A glutamate on an acidic helix lay at the centre of this site, on a DUF7673 domain-containing protein from Gammaproteobacteria. The binder was an antibody Fv. All structures and binding outcomes described here came from computational prediction, not experiment.

Target: MTTQTPINDFIHQLTHHESLRVRRIQQGVPALQRLIAVAQGETHQAAHCRRFLLSLYNSFEWPFDMRRLRALDPDLQQAALAVIELDWAGHEIHTHLHGGDEIFQDFWERETPPLPETD

Starting design: VH: QVQLVQSGGGVVQPRRSLRLSCAASGFTVEDHMMHWVRQAPGKGLEWVAVIRPLNSYQYYADSVKGRFTVSRDNSKNTLYLQMNSLRAEDTSVYYCARFELLPKNDGQKSLAIDTWGQGTLVTVSS VL: QPVLTQPPSASGSPGQRVTISCSGSSSNKLSRPVNWYQQLPGTAPKLLIYSINNRPSGVPDRFSGSKSGTSASLAISGLQSEDEAVYYCAARDKNRRSRRVFGGGTKLTVL

This is the structural model for those sequences.
């Protein structure tokens, strides 16, 4: 019997967390690219995808009604779940892509309401 | 320092093709949305196309859709405009232009075209 | 066809203030923040004002922008002979995603 189990348990937890993080990035980045491709479009699903992505980018400015995900096709629903897990991997969601800042700012400006007709 | 140096252009007959080039220095084109804007002689500016950081994201003005293709070669840091089925009304000075994230007075950001190439004249005549 | 309407010309004397307006059509009113570009004769356009009233580094503070209702304005105070140029407003088309629209341009003459 060993009395050193706590140290071994700690090392296994660190290895598990790093393996999980790597898997989330590997599965999540393609899912993010899939959602961004749809988000470029003019459909109702495109708008749902933009709002979902913006909520991960800045939840204070872009609160998200999770029920909007019900309106997505099943493959997009799966991509959304993978992207949520990607967001947990310790990097800002937009940093996984070349020019991600500009992509998300473009979605931000597309979803921003029209300026009022009166000041 | 940020610079866009354009090449290509010239006189071409209707229904022919031409490719314009826009070589960038001082930044990486892959990280920016890049635009083409044209100006017919004695006329105003007309937006033509945009390409986003991911190559699959391109949009075109209705007047050129299906005839023009924007692309980039990341290894040469160069933007291209392939112009097919050229018409007389395509005669213009063509500018490439860079989007940049600019800080606003309120602490938020805005996308704007901040840098333009020198322009390339394309003349379509028979 | 430009979606944004500008007066085709404007003029002022050195030292004066001039304003240039930019508006949408009745069916496509100006609803997005406007950028302004200066095009000196024989040169490429240059960014002058972005997002209504923001000035990029290197642009003098005598250039300013504003919006009132469905109209945007560029103001140039302390007018100088080198301000003689064509000025364009531009905005994102609400119905056309990444599409940009330009005004027809205003040729400013310094008297």
């Amino acid at each position: 019997m060993t009395t050193q189990t706590p140290i071994n348990d700690f090392i296994h937890q660190l290895t598990h967390h790093e393996s999980l993080r790597v898997r989330r990035i590997q599965q999540g980045v393609p899912a993010l690219q899939r959602l961004i491709a749809v988000a470029q479009g003019e459909t109702h699903q495109a708008a749902h995808c933009r709002r979902f992505l913006l909520s991960l980018y800045n939840s204070f400015e872009w609160p998200f009604d999770m029920r909007r995900l019900r309106a997505l096709d099943p493959d997009l629903q799966q991509a959304a779940l993978a992207v949520i897990e990607l967001d947990w991997a310790g990097h800002e969601i937009h940093t996984h892509l070349h020019g991600g800042d500009e992509i998300f700012q473009d979605f931000w400006e597309r979803e921003t309401p029209p300026l009022p007709e009166t000041d | 320092q940020v610079q866009l140096v354009q090449s290509g252009g010239g006189v071409v007959q209707p229904r022919r093709s031409l490719r314009l080039s826009c070589a960038a220095s001082g930044f990486t084109v892959e990280d920016h949305m890049m635009h083409w804007v044209r100006q017919a002689p004695g006329k105003g500016l007309e937006w033509v196309a945009v390409i986003r950081p991911l190559n699959s994201y391109q949009y075109y003005a209705d007047s050129v859709k299906g005839r023009f293709t924007v692309s980039r070669d990341n290894s040469k840091n160069t933007l291209y405009l392939q112009m097919n089925s050229l018409r007389a009304e395509d005669t213009s000075v063509y500018y490439c232009a860079r989007f940049e994230l600019l800080p606003k007075n309120d602490g938020q950001k805005s996308l704007a075209i901040d840098t333009w190439g020198q322009g390339t004249l394309v003349t379509v005549s028979s | 066809q430009p979606v944004l309407t500008q007066p085709p010309s404007a003029s002022g004397s050195p030292g004066q203030r001039v304003t240039i307006s930019c508006s949408g059509s009745s069916s496509n009113k100006l609803s997005r923040p406007v950028n302004w570009y200066q095009q000196l004769p024989g040169t490429a356009p240059k960014l002058l004002i972005y997002s209504i009233n923001n000035r990029p580094s290197g642009v003098p503070d005598r250039f300013s922008g504003s919006k009132s209702g469905t109209s945007a304005s560029l103001a140039i105070s302390g007018l100088q002979s080198e301000d003689e140029a064509v000025y364009y407003c531009a905005a994102r088309d609400k119905n056309r995603r990444s599409r940009r629209v330009f005004g027809g341009g205003t040729k400013l003459t310094v008297l």

Residues are numbered sequentially along each chain, not by an antibody scheme; those marked VH or VL are the binder's, and the rest are the target's. Initially, VH met the central glutamate, E102, and a neighbouring helix bearing Q40, while VL reached E109 and the C-terminal tail. Each round mutated the best design so far, the template, and was compared with it.

## Round 1: VH 52 and 108

The mutations were VH R52→Q/Q108→R, and the predicted outcome was a gain of affinity. In CDR-H2, the arginine had paired with D106 but sat close to the like charge of R110. Glutamine shed both interactions and still packed on Q40. In CDR-H3, VH R108 formed a new salt bridge with E61. Either change could have helped, and both entered the template.

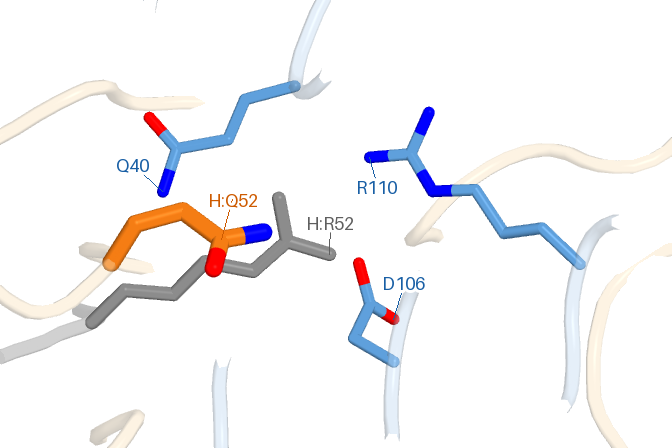
VH R52→Q beside Q40, D106 and R110, with the old side chain gray, the new one orange and target residues blue. The close-ups each come from a single predicted structure, whose polar contacts are dashed; some don't hold up in repeat predictions, and the text doesn't count them.

## Round 2: VH 32 and 55, VL 99

VH H32→K/N55→L with VL R99→N made predicted binding weaker. The lysine replaced a hydrogen bond and packing at E102 with a salt bridge, the leucine packed on A37, and VL 99 lost its faint contact with E42. The new contacts evidently did not compensate, and the template stood.

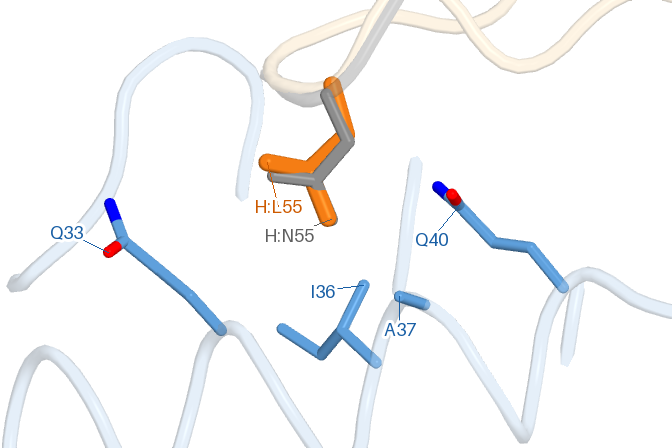
VH N55→L with Q33, I36, A37 and Q40.

## Round 3: VH 101

All told, the VH L101→A variant was predicted to bind much more weakly. This CDR-H3 leucine had lain across D101, E102 and Q105, whereas alanine reached only Q105. Despite new polar contacts elsewhere, a methyl group was apparently too small here, and leucine stayed.

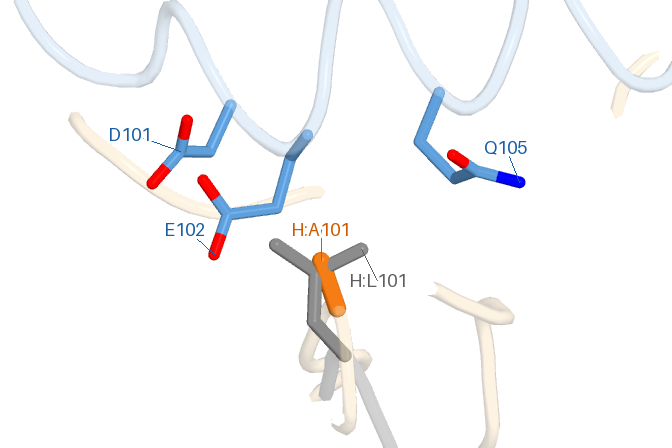
VH L101→A with D101, E102 and Q105.

## Round 4: VH 53, VL 97 and 99

For VH P53→R with VL R97→W/R99→W, the prediction was a large loss of affinity. The proline had rested on G99 and I103, and the CDR-L3 arginines lay by E42. Bulkier residues may have crowded the interface, but the discarded variant could not be placed reliably enough to tell.

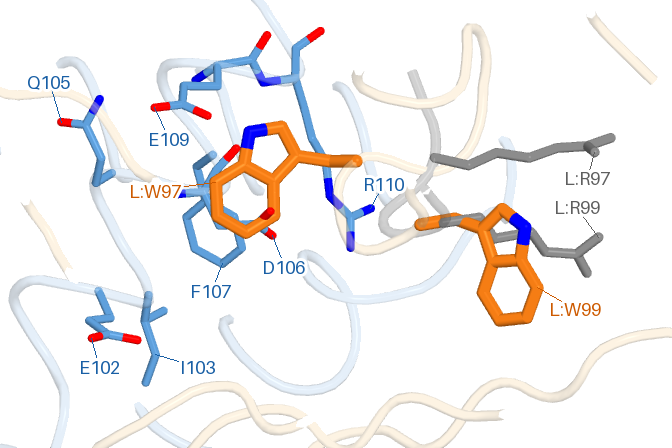
VL R97→W/R99→W, laid onto the earlier design's pose, with E102, I103, Q105, D106, F107, E109 and R110.

## Round 5: VH 53 and 55, VL 97

VH P53→V/N55→T with VL R97→G strengthened modelled binding. Valine, compact and nonpolar like proline, kept the packing on G99 and I103, while threonine made no lasting contact. Glycine gave up packing on E42, which VL R96 took over. No mutation could be credited alone, and all were carried forward.

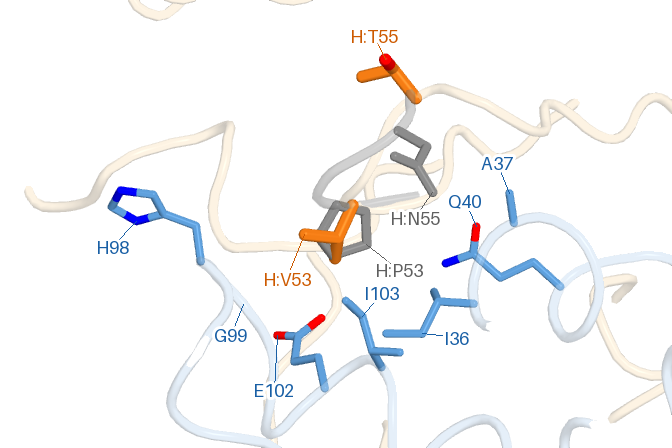
VH P53→V/N55→T with I36, A37, Q40, H98, G99, E102 and I103.

## Round 6: VH 57 and 101, VL 29

The variant combining VH Y57→F/L101→D with VL K29→V was predicted to bind far more weakly and was dropped. The tyrosine had covered A37, Q40 and G41, and the lysine had grazed E117. No dependable pose emerged, although an aspartate beside D101 and E102 would plausibly be repelled.

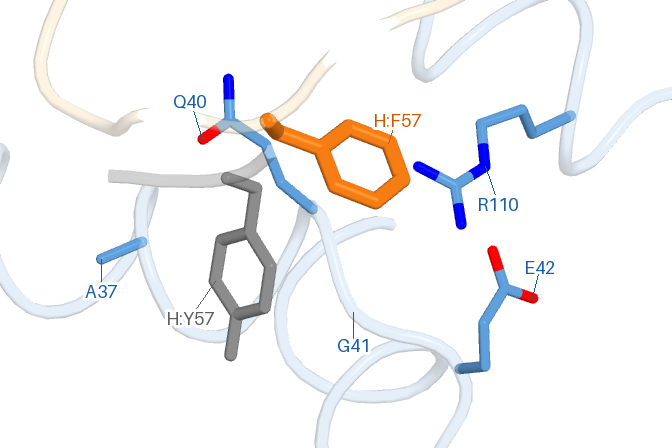
VH Y57→F with A37, Q40, G41, E42 and R110.

## Round 7: VH 99

VH F99→L gave a predicted gain of affinity and joined the template. Both side chains only brushed E102, so direct contact did not explain it. The smaller residue may have let nearby loops settle: VH T55 now packed on I36 and Q40, and VH Y59 hydrogen-bonded to R110.

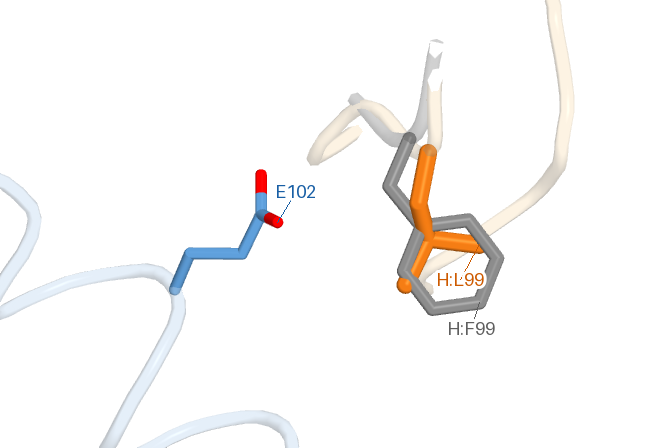
VH F99→L with E102.

## Round 8: VH 53, VL 92 and 98

VH V53→I with VL R92→Y/S98→A made computed binding much weaker. Tyrosine contacted E109 and R110 but could not replace the arginine's salt bridges to D106 and E109. Alanine lost a hydrogen bond to D106, isoleucine lost G99, and CDR-H1 lost hydrogen bonds to E102. Weaker pairing with the acidic helix probably mattered, and nothing was kept.

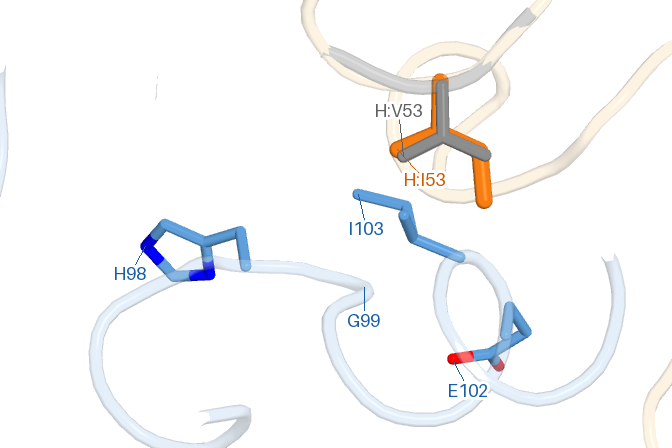
VH V53→I with H98, G99, E102 and I103.

## Round 9: VL 96 and 97

Overall, the VL R96→E/G97→I variant was expected to bind much as the template did. Both original residues had been marginal to the interface. Glutamate brought a like charge near E42, while isoleucine packed on R110; these effects were perhaps small or offsetting. Neither mutation was adopted.

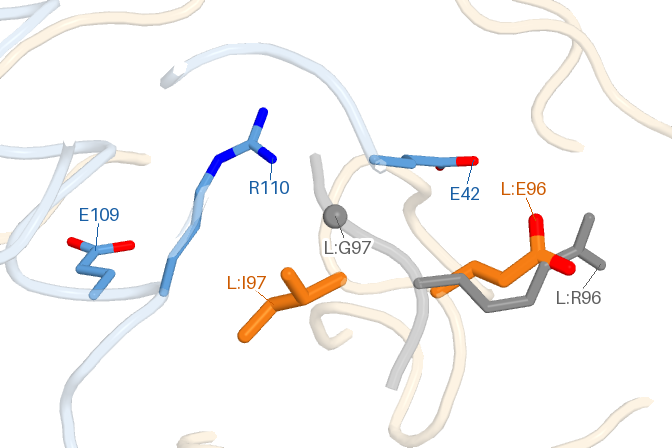
VL R96→E/G97→I with E42, E109 and R110.

## Round 10: VL 94

For VL K94→R, the predicted outcome was essentially unchanged affinity. The exchange preserved charge at a CDR-L3 position where neither residue steadily engaged the target, and lysine remained.

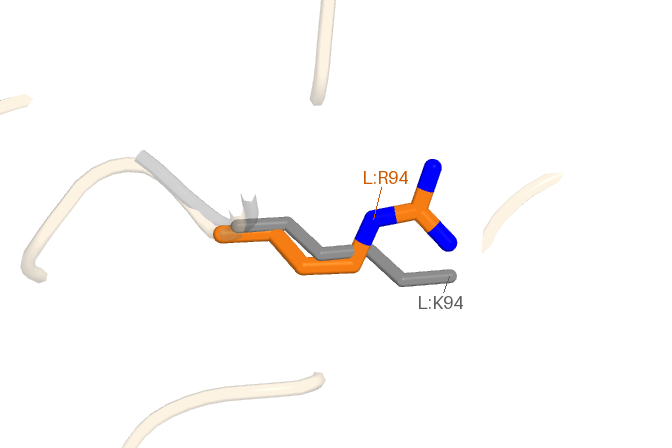
VL K94→R, with no target residue near enough to draw.

## Round 11: VH 54 and 111

VH L54→I/L111→F weakened predicted binding. Isoleucine kept L97 and I103 but lost I36. Phenylalanine preserved the leucine's contacts along the acidic helix, yet VH H32 and VH M33 lost their hydrogen bonds to E102. The altered shapes may have disturbed the fit, and both leucines were retained.

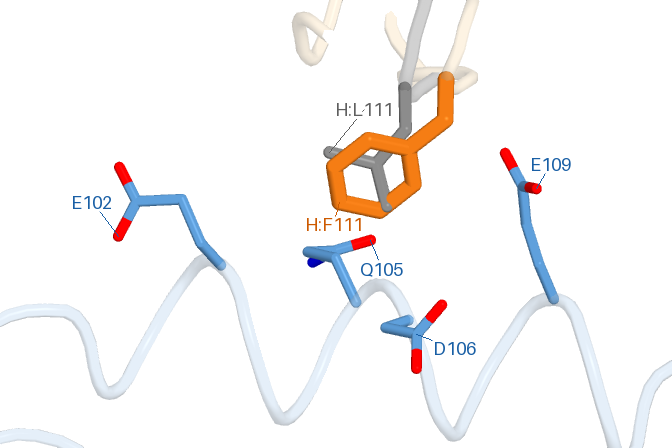
VH L111→F with E102, Q105, D106 and E109.

## Round 12: VH 33 and 57

Taken as a whole, the VH M33→S/Y57→L variant bound more strongly in the model and became the template. Serine traded methionine's packing on E102 and D106 for a side-chain hydrogen bond to E102, a natural match for a carboxylate, and kept the backbone bond. Leucine held Q40 while VH Y59 took over G41, and VH Q52 gained hydrogen bonds to R110 and the Q40 backbone. The mutations' separate contributions were unresolved.

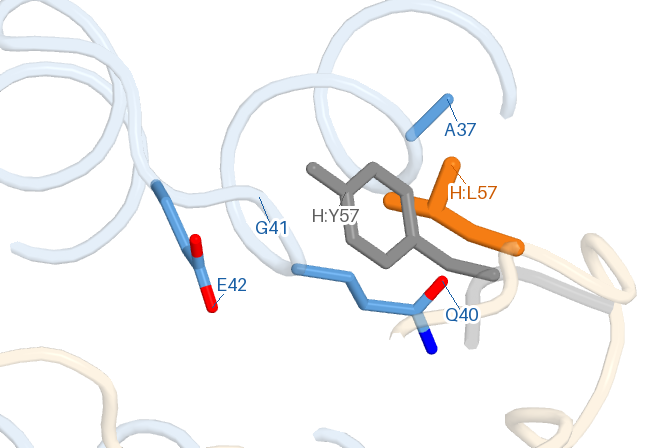
VH Y57→L with A37, Q40, G41 and E42.

## Round 13: VL 92 and 99

VL R92→Y/R99→N brought a large predicted loss of affinity and was set aside. Tyrosine packed on R110 but forfeited the salt bridges to D106 and E109, and asparagine lost the one VL R99 had by then formed with E42. Together with round 8, this implicated VL R92, though it was never mutated alone.

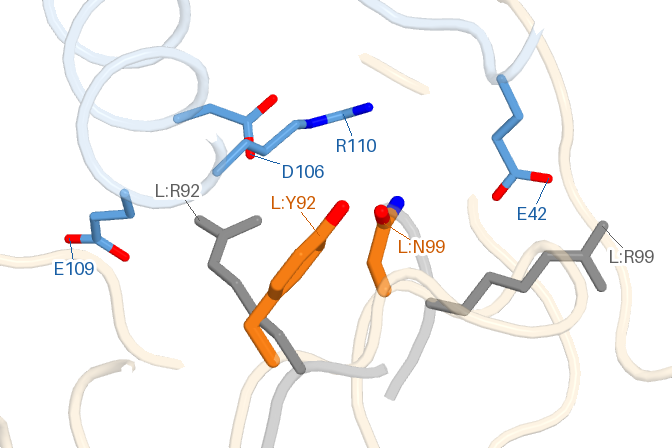
VL R92→Y/R99→N with E42, D106, E109 and R110.

## Round 14: VH 101, VL 31

VH L101→H with VL S31→K left modelled binding about the same, and the template was unchanged. Histidine only skimmed D101 and Q105, where leucine had packed. In CDR-L1, lysine kept the contacts with P114 and L115 and added a salt bridge to E117. That may have offset the looser packing, or histidine's bulk may have sufficed where alanine's had not.

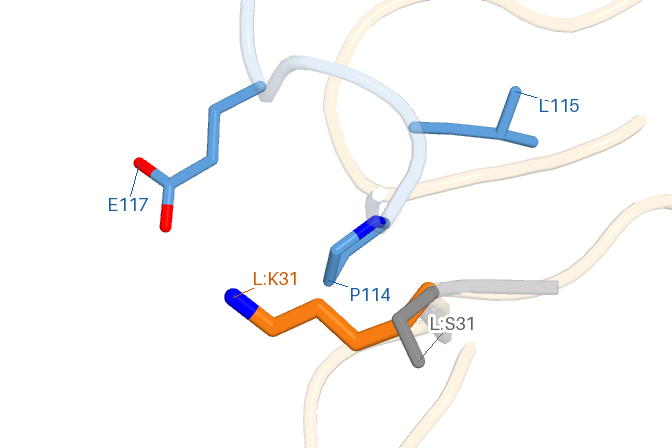
VL S31→K with P114, L115 and E117.

## Round 15: VH 54 and 110, VL 31

On balance, VH L54→Q/S110→Y with VL S31→F was predicted to bind little differently and was not retained. Glutamine exchanged I36 packing for a hydrogen bond to the H98 backbone, and tyrosine packed on E109. Phenylalanine lost P114 but kept the backbone bond to L115, which needs no particular side chain.

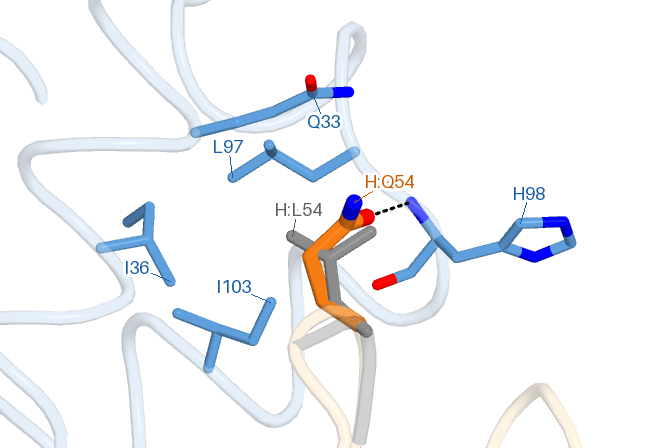
VH L54→Q with Q33, I36, L97, H98 and I103.

## The resulting design

The best design was the round 12 template, carrying VH M33→S/R52→Q/P53→V/N55→T/Y57→L/F99→L/Q108→R and VL R97→G. Its interface was modelled with confidence, and its predicted binding far exceeded the starting design's.

Final design: VH: QVQLVQSGGGVVQPRRSLRLSCAASGFTVEDHSMHWVRQAPGKGLEWVAVIQVLTSLQYYADSVKGRFTVSRDNSKNTLYLQMNSLRAEDTSVYYCARLELLPKNDGRKSLAIDTWGQGTLVTVSS VL: QPVLTQPPSASGSPGQRVTISCSGSSSNKLSRPVNWYQQLPGTAPKLLIYSINNRPSGVPDRFSGSKSGTSASLAISGLQSEDEAVYYCAARDKNRGSRRVFGGGTKLTVL

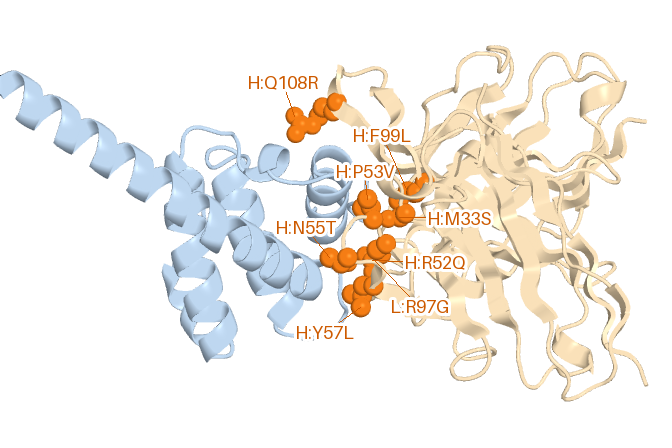
The whole final complex, with the target pale blue, the binder pale orange and side chains differing from the start as orange spheres.

The predictions favored matching the acidic helix with both polar partners and aliphatic cover: a small hydrogen-bond donor at VH 33 for E102, leucines at VH 101 and 111, and arginine at VL 92 for D106 and E109. Around I36, Q40 and I103, they favored neutral residues of modest size, namely VH Q52, V53, L54, T55 and L57. VL R99 paired with E42, while CDR-L1 and the VL framework held the tail, largely through backbone hydrogen bonds.

The clearest thing to avoid was trimming VH 101 to alanine. Designs with an acid there, a larger residue at VH 53 or 111, or tyrosine at VL 92 were also disfavored, although each carried other mutations. An added salt bridge did not by itself guarantee stronger predicted binding.